Nanobody design against a bacterial lipocalin-like protein

The surface the nanobody covers on this bacterial lipocalin-like domain-containing protein is a patch of β-strands, including the one that ends the chain, together with a neighbouring loop and short helix. Every structure and outcome here is a computational prediction, and none comes from an assay.

Target sequence: MNKSEKAVLGAWRITDMEVWDADYFDSEVPAHITLRDDLTGAFQFGLVQGDIDARVGGVGGVALVEFSWSGFDENDPMSGRGWLEVTGDQAQGRIFIHLGDDSAFTAVRAG

Starting nanobody: EVQLVESGGGVVQPGGSLRLSCAASGSTSDFYLAAWYRQAPGKQRELVALIFANGGTYSADSVKGRFTISRVNAKDTVYLQMNSLRPEDTALYYCYMDDSDPTSNNHYWGQGTLVTVSS

Co-folded model of the target and the binder:
């Protein structure tokens, strides 16, 4: 596993979202994204949750995660894509819901 | 199975202090994240504070500077030190923990401990 891939692994706490406030995105569980060493993972914010299939690249010392996901909004099946740029213990990105909303987010490393 | 038990709630006057404790029992993996939530009557549950496995913390703006979350060593015990309490802090306070495998989605909740701030 290369250095960029190792840099993105673990748990990420979502600290802010463009479209949703903390009353929503932290309502069920603390909003988060996780990535495993096989580059699968999971996220949840509010009632939206998904399983992640990711790929990692790097540009100018910044690790870039690009992913697709499949999951649910409560009981409604959903899918989409997103990306996450990691610099040290900080990250920013965007999550897209297929045929739905999309939102930027910021995150910090949780473990 | 993991069970979370909160303690330390009670009745206190405005400006007072309380220390909440949350103990995990029934065996544990390490938790990568622990948190305190609260719910006041007729309101939505809200995140109050959280602590990461690496020791970093976050507190909601409404309690920043007054509440401090902590963990003691590698124990399955988490604390919330609540200072300068206000009537709006009155709520049922819940402990939350995620296990040390961040991809398992194992979430644990306590039953809550009541904090009442009243003169």
């Amino acid at each position: 596993m290369n250095k960029s891939e190792k840099a993105v692994l673990g748990a990420w706490r979502i600290t802010d979202m463009e479209v949703w406030d903390a009353d929503y995105f932290d309502s069920e569980v603390p909003a988060h994204i996780t990535l495993r060493d096989d580059l699968t993972g999971a996220f949840q914010f509010g009632l939206v949750q998904g399983d992640i299939d990711a790929r990692v690249g790097g540009v100018g010392g910044v690790a870039l995660v690009e992913f697709s996901w499949s999951g649910f909004d409560e009981n409604d099946p959903m899918s989409g894509r997103g990306w996450l740029e990691v610099t040290g213990d900080q990250a920013q990105g965007r999550i897209f819901i297929h045929l739905g909303d999309d939102s930027a987010f910021t995150a910090v490393r949780a473990g | 199975e993991v069970q979370l038990v909160e303690s330390g709630g009670g009745v206190v006057q405005p400006g007072g202090s309380l220390r909440l404790s949350c103990a995990a029992s029934g065996s544990t993996s390490d938790f990568y994240l622990a948190a305190w939530y609260r719910q006041a009557p007729g309101k939505q549950r809200e995140l109050v504070a959280l602590i990461f496995a690496n020791g970093g913390t976050y507190s909601a703006d409404s309690v920043k500077g007054r509440f401090t979350i902590s963990r003691v060593n590698a124990k399955d015990t988490v604390y919330l030190q609540m200072n300068s309490l206000r009537p709006e802090d009155t709520a049922l306070y819940y402990c939350y923990m995620d296990d040390s495998d961040p991809t398992s989605n194992n979430h644990y909740w306590g039953q809550g401990t009541l904090v009442t701030v009243s003169s």

Residues are numbered sequentially along each chain, without an antibody numbering scheme. Each step changes the working design, the best nanobody so far, and is compared with it.

The first step is L50I in CDR2. The starting design has no reliable pose, so the leucine's contacts are unknown. The variant comes out ahead in the prediction and becomes the working design. I50 rests against the target's R13 and P30. Isoleucine branches closer to the backbone than leucine, which may suit the proline ring and the aliphatic stem of the arginine.

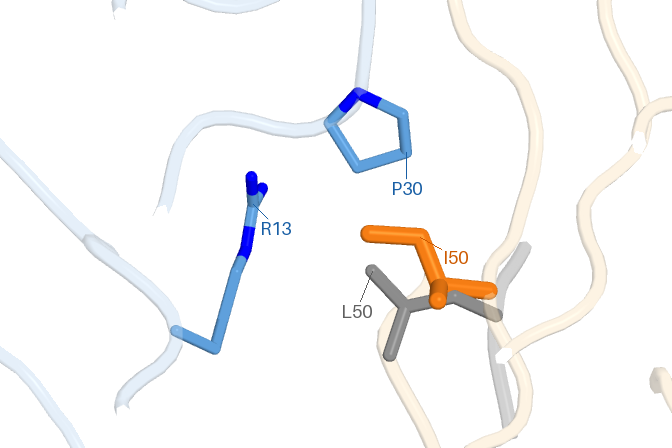
L50I beside target R13 and P30, with the old side chain gray, the new one orange and target residues blue. These views use one predicted model apiece and draw its polar contacts as dashes; the description keeps to bonds found in a majority of the models.

Next comes F52D/A53I/Y96R. In CDR2, F52 lies against target R13 and A110, and A53 grazes A110; in CDR3, Y96 covers target V29 and P30. This variant is expected to be a much weaker binder, and it has no dependable pose. Trading two aromatic rings for charges probably costs nonpolar contact, though the three changes cannot be separated.

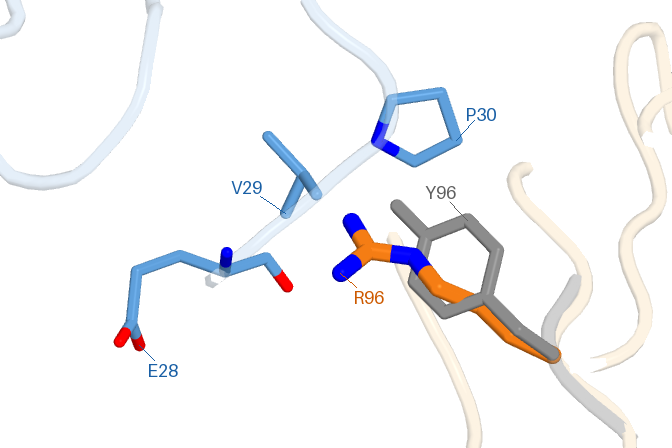
Y96R near target E28, V29 and P30, with the variant laid onto the earlier design's pose.

F52Y adds only a hydroxyl to the ring that meets target R13 and A110. It comes out behind in the prediction, again without a reliable pose. The extra length may be hard to accommodate, but no contacts are available to confirm that.

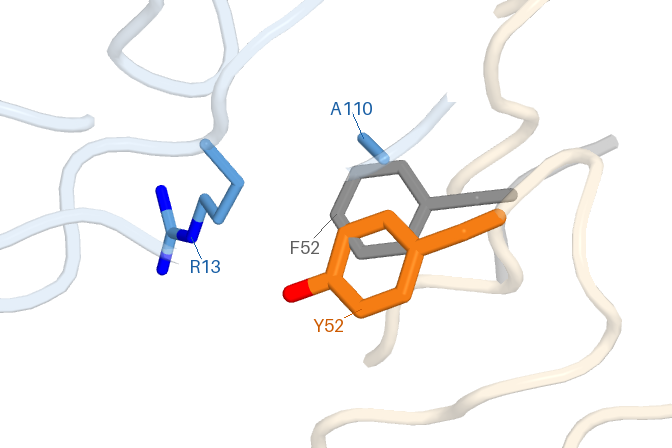
F52Y with target R13 and A110.

L33I/F52Q/N54V spans CDR1 and CDR2. L33 touches target P30, F52 meets R13 and A110, and N54 sits against A110 and hydrogen-bonds to its backbone. The result is expected to be a much stronger binder, and all three changes are kept. I33 reaches target R13 and A110 as well as P30. Q52 preserves the ring's contacts and adds a hydrogen bond to the backbone of target R109, while V54 stays against A110 and bonds to it backbone to backbone.

Elsewhere, the binder's Y32 settles against target G10 and G111, and its Y37 bonds to the backbone of target V29. Binder R45, P102 and H107 lose their hold on target S27, T34 and V29, respectively. A closer fit along the target's last strand is a plausible reason for the gain, which belongs to the changes as a group.

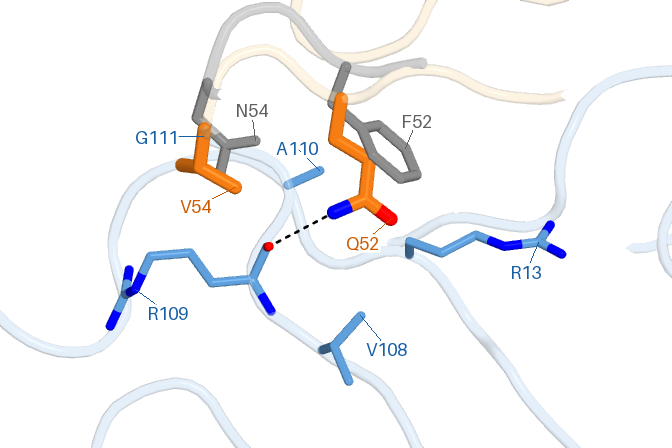
F52Q and N54V with target R13 and the strand from V108 to G111.

In I50L/Q52D/Y58T, the changes fall on I50, which touches target R13 and P30; Q52, which contacts R13, R109 and A110; and Y58, which has no steady partner. The variant comes out far behind in the prediction. L50 keeps both neighbours and T58 brushes R13, but D52 retains only A110. The binder also loses V54's backbone bond and Y32's contact with target G10. Aspartate may be too short to stand in for glutamine, although the return to leucine could also contribute.

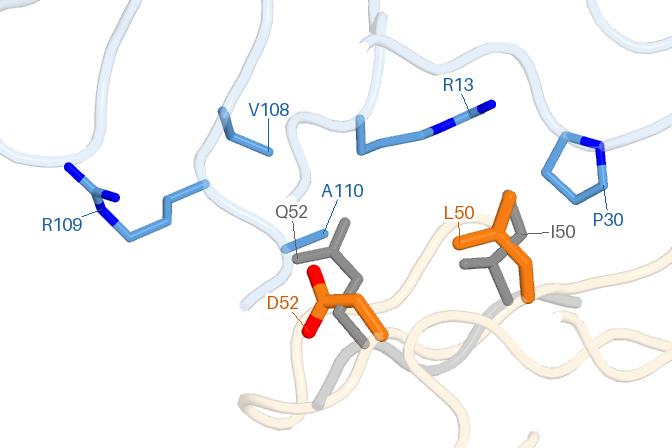
Q52D and I50L with target R13, P30, R109 and A110.

I33V trims one carbon from the side chain that spans target R13, P30 and A110. A much weaker binder is expected. V33 touches only P30, suggesting that isoleucine's extra reach is what ties the target's loop and strands into one contact.

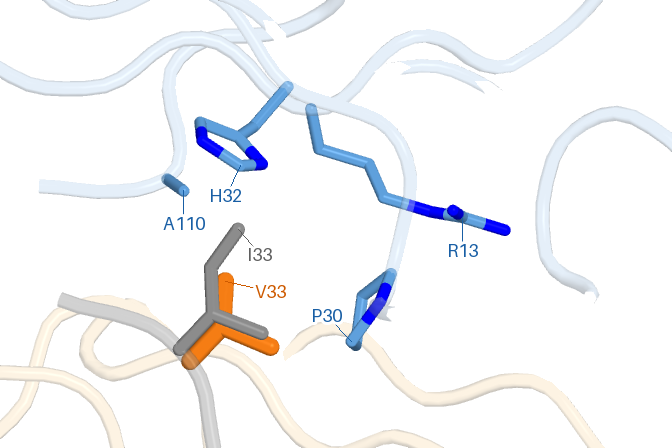
I33V among target R13, P30, H32 and A110.

Y32R replaces the CDR1 tyrosine lying over target G10, A11 and G111. In the prediction it comes out far behind. R32 still meets A11 and G111 but loses G10. These small, uncharged residues offer arginine no salt bridge, so its charge may be poorly compensated.

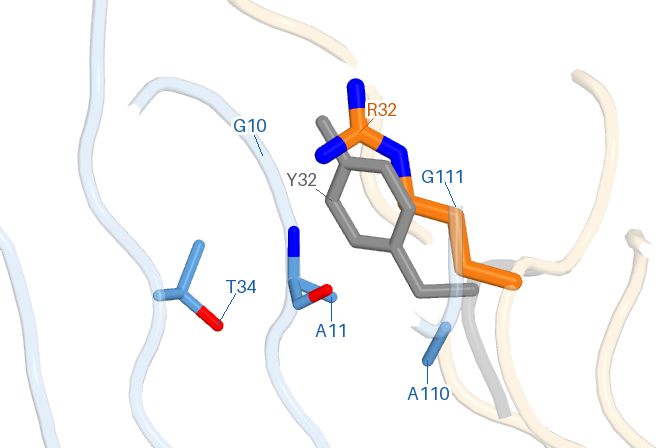
Y32R near target G10, A11 and G111.

A35G removes a CDR1 methyl group that only skims target P30. The variant is expected to be a far weaker binder and lacks a credible pose. So light a contact does not explain the loss; glycine may instead loosen the nanobody strand that supports nearby interface residues.

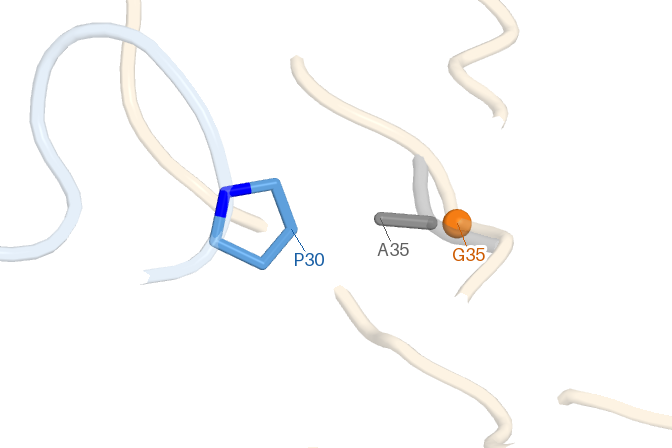
A35G beside target P30, with the variant laid onto the earlier design's pose.

Y96V puts a small branched side chain in place of the ring covering target V29 and P30. It comes out far behind in the prediction, with no reliable pose. Valine is nonpolar but probably too short to cover this loop.

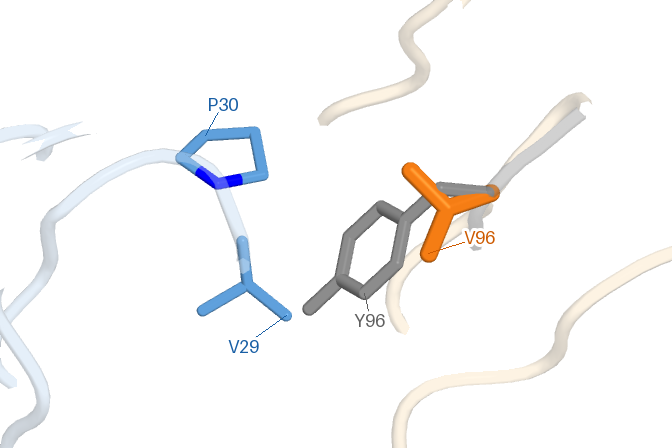
Y96V with target V29 and P30.

The next step is I50L/Q52E/H107N. I50 meets target R13 and P30, Q52 contacts R13, R109 and A110, and H107 in CDR3 brushes target V29, H32 and Q44. This design is expected to be a much weaker binder. L50 loses P30, N107 grazes only V29, and binder Y32 leaves target G10. E52 stays against R13 and A110 without the bond to R109. Glutamate has glutamine's length but no amide to donate a hydrogen bond, a likely drawback that is not tested apart from the other changes.

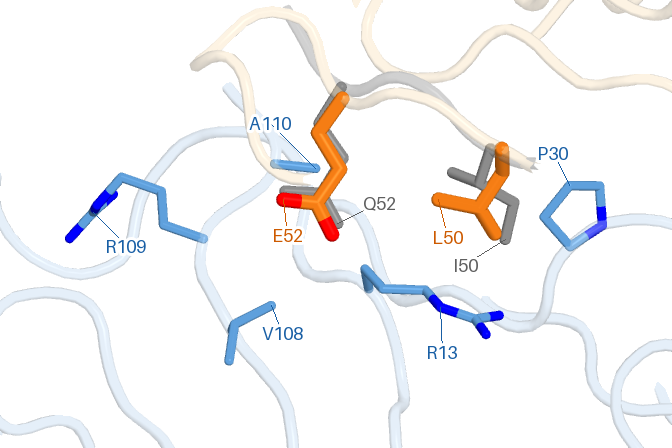
Q52E and I50L with target R13, P30, R109 and A110.

I50G/V54T/Y96R alters the residues that meet target R13 and P30, A110, and V29 and P30, respectively. The combination comes out far behind in the prediction, and no pose can be trusted. Removing nonpolar cover from both sides of P30 could account for this, leaving threonine's own effect unknown.

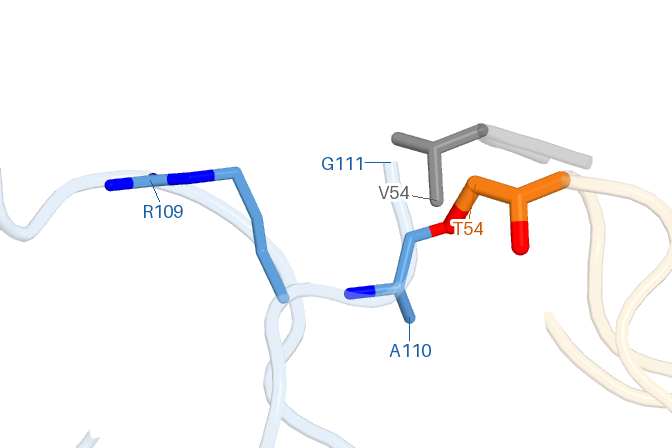
V54T beside target R109, A110 and G111.

Y96P again replaces the tyrosine on target V29 and P30. A far weaker binder is expected, and the model finds no convincing pose. Proline lacks the ring's reach and may also distort the strand leading into CDR3.

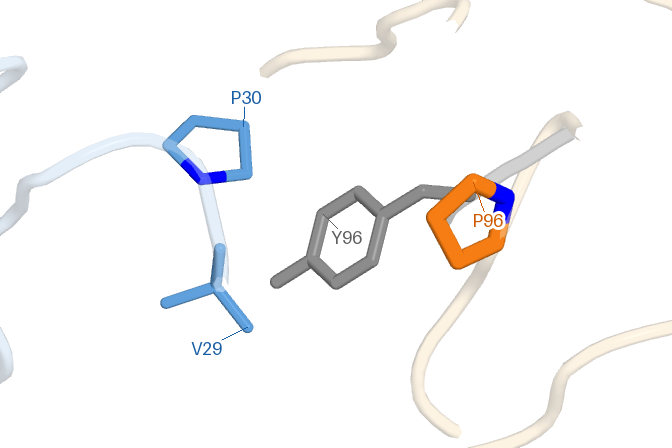
Y96P near target V29 and P30, with the variant laid onto the earlier design's pose.

I33L restores the original residue where isoleucine touches target R13, P30 and A110. It comes out far behind in the prediction and has no dependable pose. Leucine is the same size, so shape appears to matter: like valine, it reached only P30 when it had a pose earlier. This isolates isoleucine's value in the working design, without showing what Q52 and V54 each add.

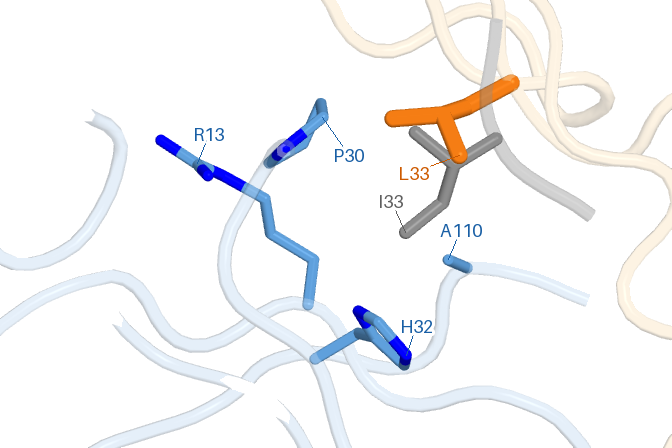
I33L among target R13, P30, H32 and A110.

Y32R/Y96E/N105L changes Y32, on target G10, A11 and G111; Y96, on V29 and P30; and N105 in CDR3, on A42. The variant is expected to be a much weaker binder. It docks differently, with R32 grazing target G61, E96 forming a salt bridge to target K6, and L105 finding no steady partner. The new charge pair apparently cannot make up for leaving the original site.

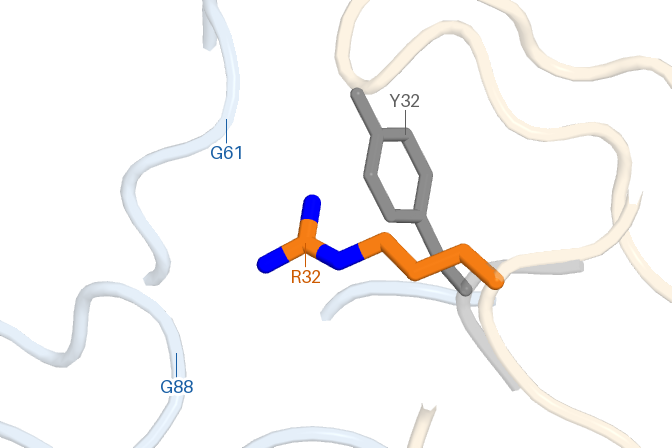
Y32R near target G61 and G88, with the old binder laid onto the new pose.

Y32S swaps the ring over target G10, A11 and G111 for a small polar side chain. It comes out ahead in the prediction and is carried forward. S32 only brushes target A11, A110 and G111, while binder Q52 gains a hydrogen bond to target R13. The tyrosine's contacts thus seem dispensable. A small neutral residue may let neighbouring side chains settle without bringing in arginine's bulk and charge.

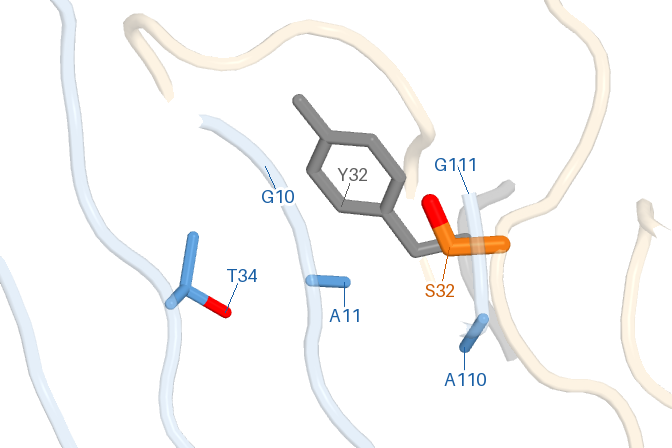
Y32S near target A11, A110 and G111.

In V54A/Y96F/P102I, V54 starts out packed against and bonded to target A110, Y96 covers V29 and P30, and P102 in CDR3 skims R36. A weaker binder is expected. Yet A54 and F96 keep their predecessors' contacts, I102 meets target L9 and D37 and forms a backbone bond with D37, and binder H107 packs against target V29. The contacts do not explain the decline, and no single change can be blamed.

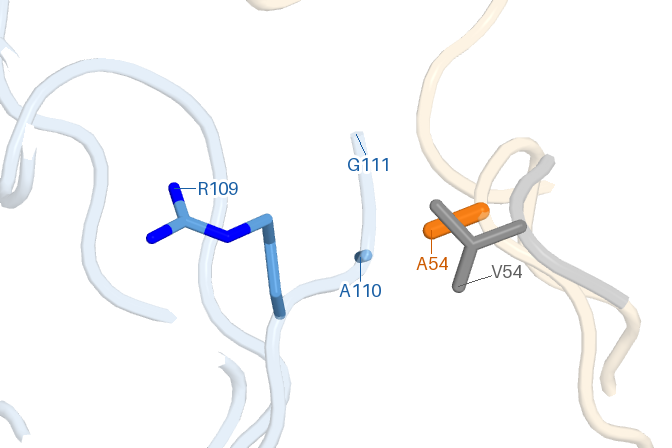
V54A beside target R109, A110 and G111.

Y96T places a short polar side chain where tyrosine covers target V29 and P30. The variant comes out far behind in the prediction. T96 merely grazes P30, and two hydrogen bonds disappear, from binder Y37 to target V29 and from binder Q52 to target R13. The ring probably helps seat the whole interface.

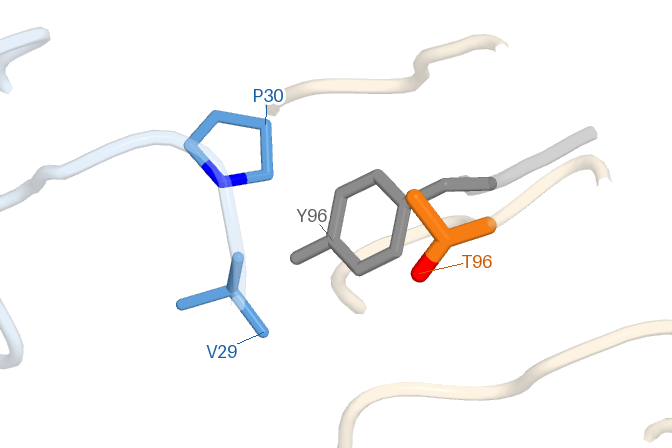
Y96T with target V29 and P30.

The best design overall carries Y32S/L33I/L50I/F52Q/N54V. It has a confidently modelled interface and is expected to be a much stronger binder than the start.

Final nanobody: EVQLVESGGGVVQPGGSLRLSCAASGSTSDFSIAAWYRQAPGKQRELVAIIQAVGGTYSADSVKGRFTISRVNAKDTVYLQMNSLRPEDTALYYCYMDDSDPTSNNHYWGQGTLVTVSS

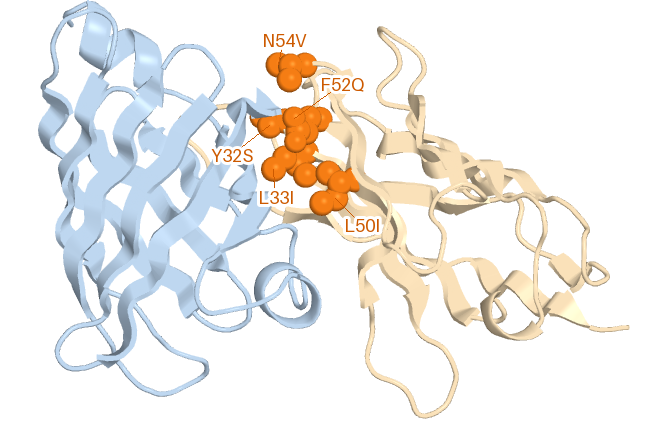
The final complex, with the target pale blue, the binder pale orange and side chains that differ from the start as orange spheres.

The predictions favor a binder that covers the target's V29 and P30 while holding R13 and the strand at R109 and A110. Isoleucines at binder positions 33 and 50 bridge R13 and P30, and the aromatic Y96 covers the loop. In the framework, Y37 packs on that loop and bonds to the backbone of target D26 and V29, while L47 rests on D26. At binder position 52, the favored residue is glutamine, whose neutral amide bonds to target R13 and the backbone of R109. Binder A53 and V54 bond to target A110 through their backbones, and position 32 does best with a small, neutral serine.

The predictions disfavor leucine or valine at 33, leucine at 50, tyrosine at 52, arginine at 32, glycine at 35, and valine, threonine or proline at 96. Acids at 52 and charges at 96 appear only alongside other changes, but every such variant falls far behind. Despite the arginines on this surface, the modelled interface relies on well-shaped nonpolar side chains and hydrogen bonds, mostly to the target's backbone, and needs no salt bridge.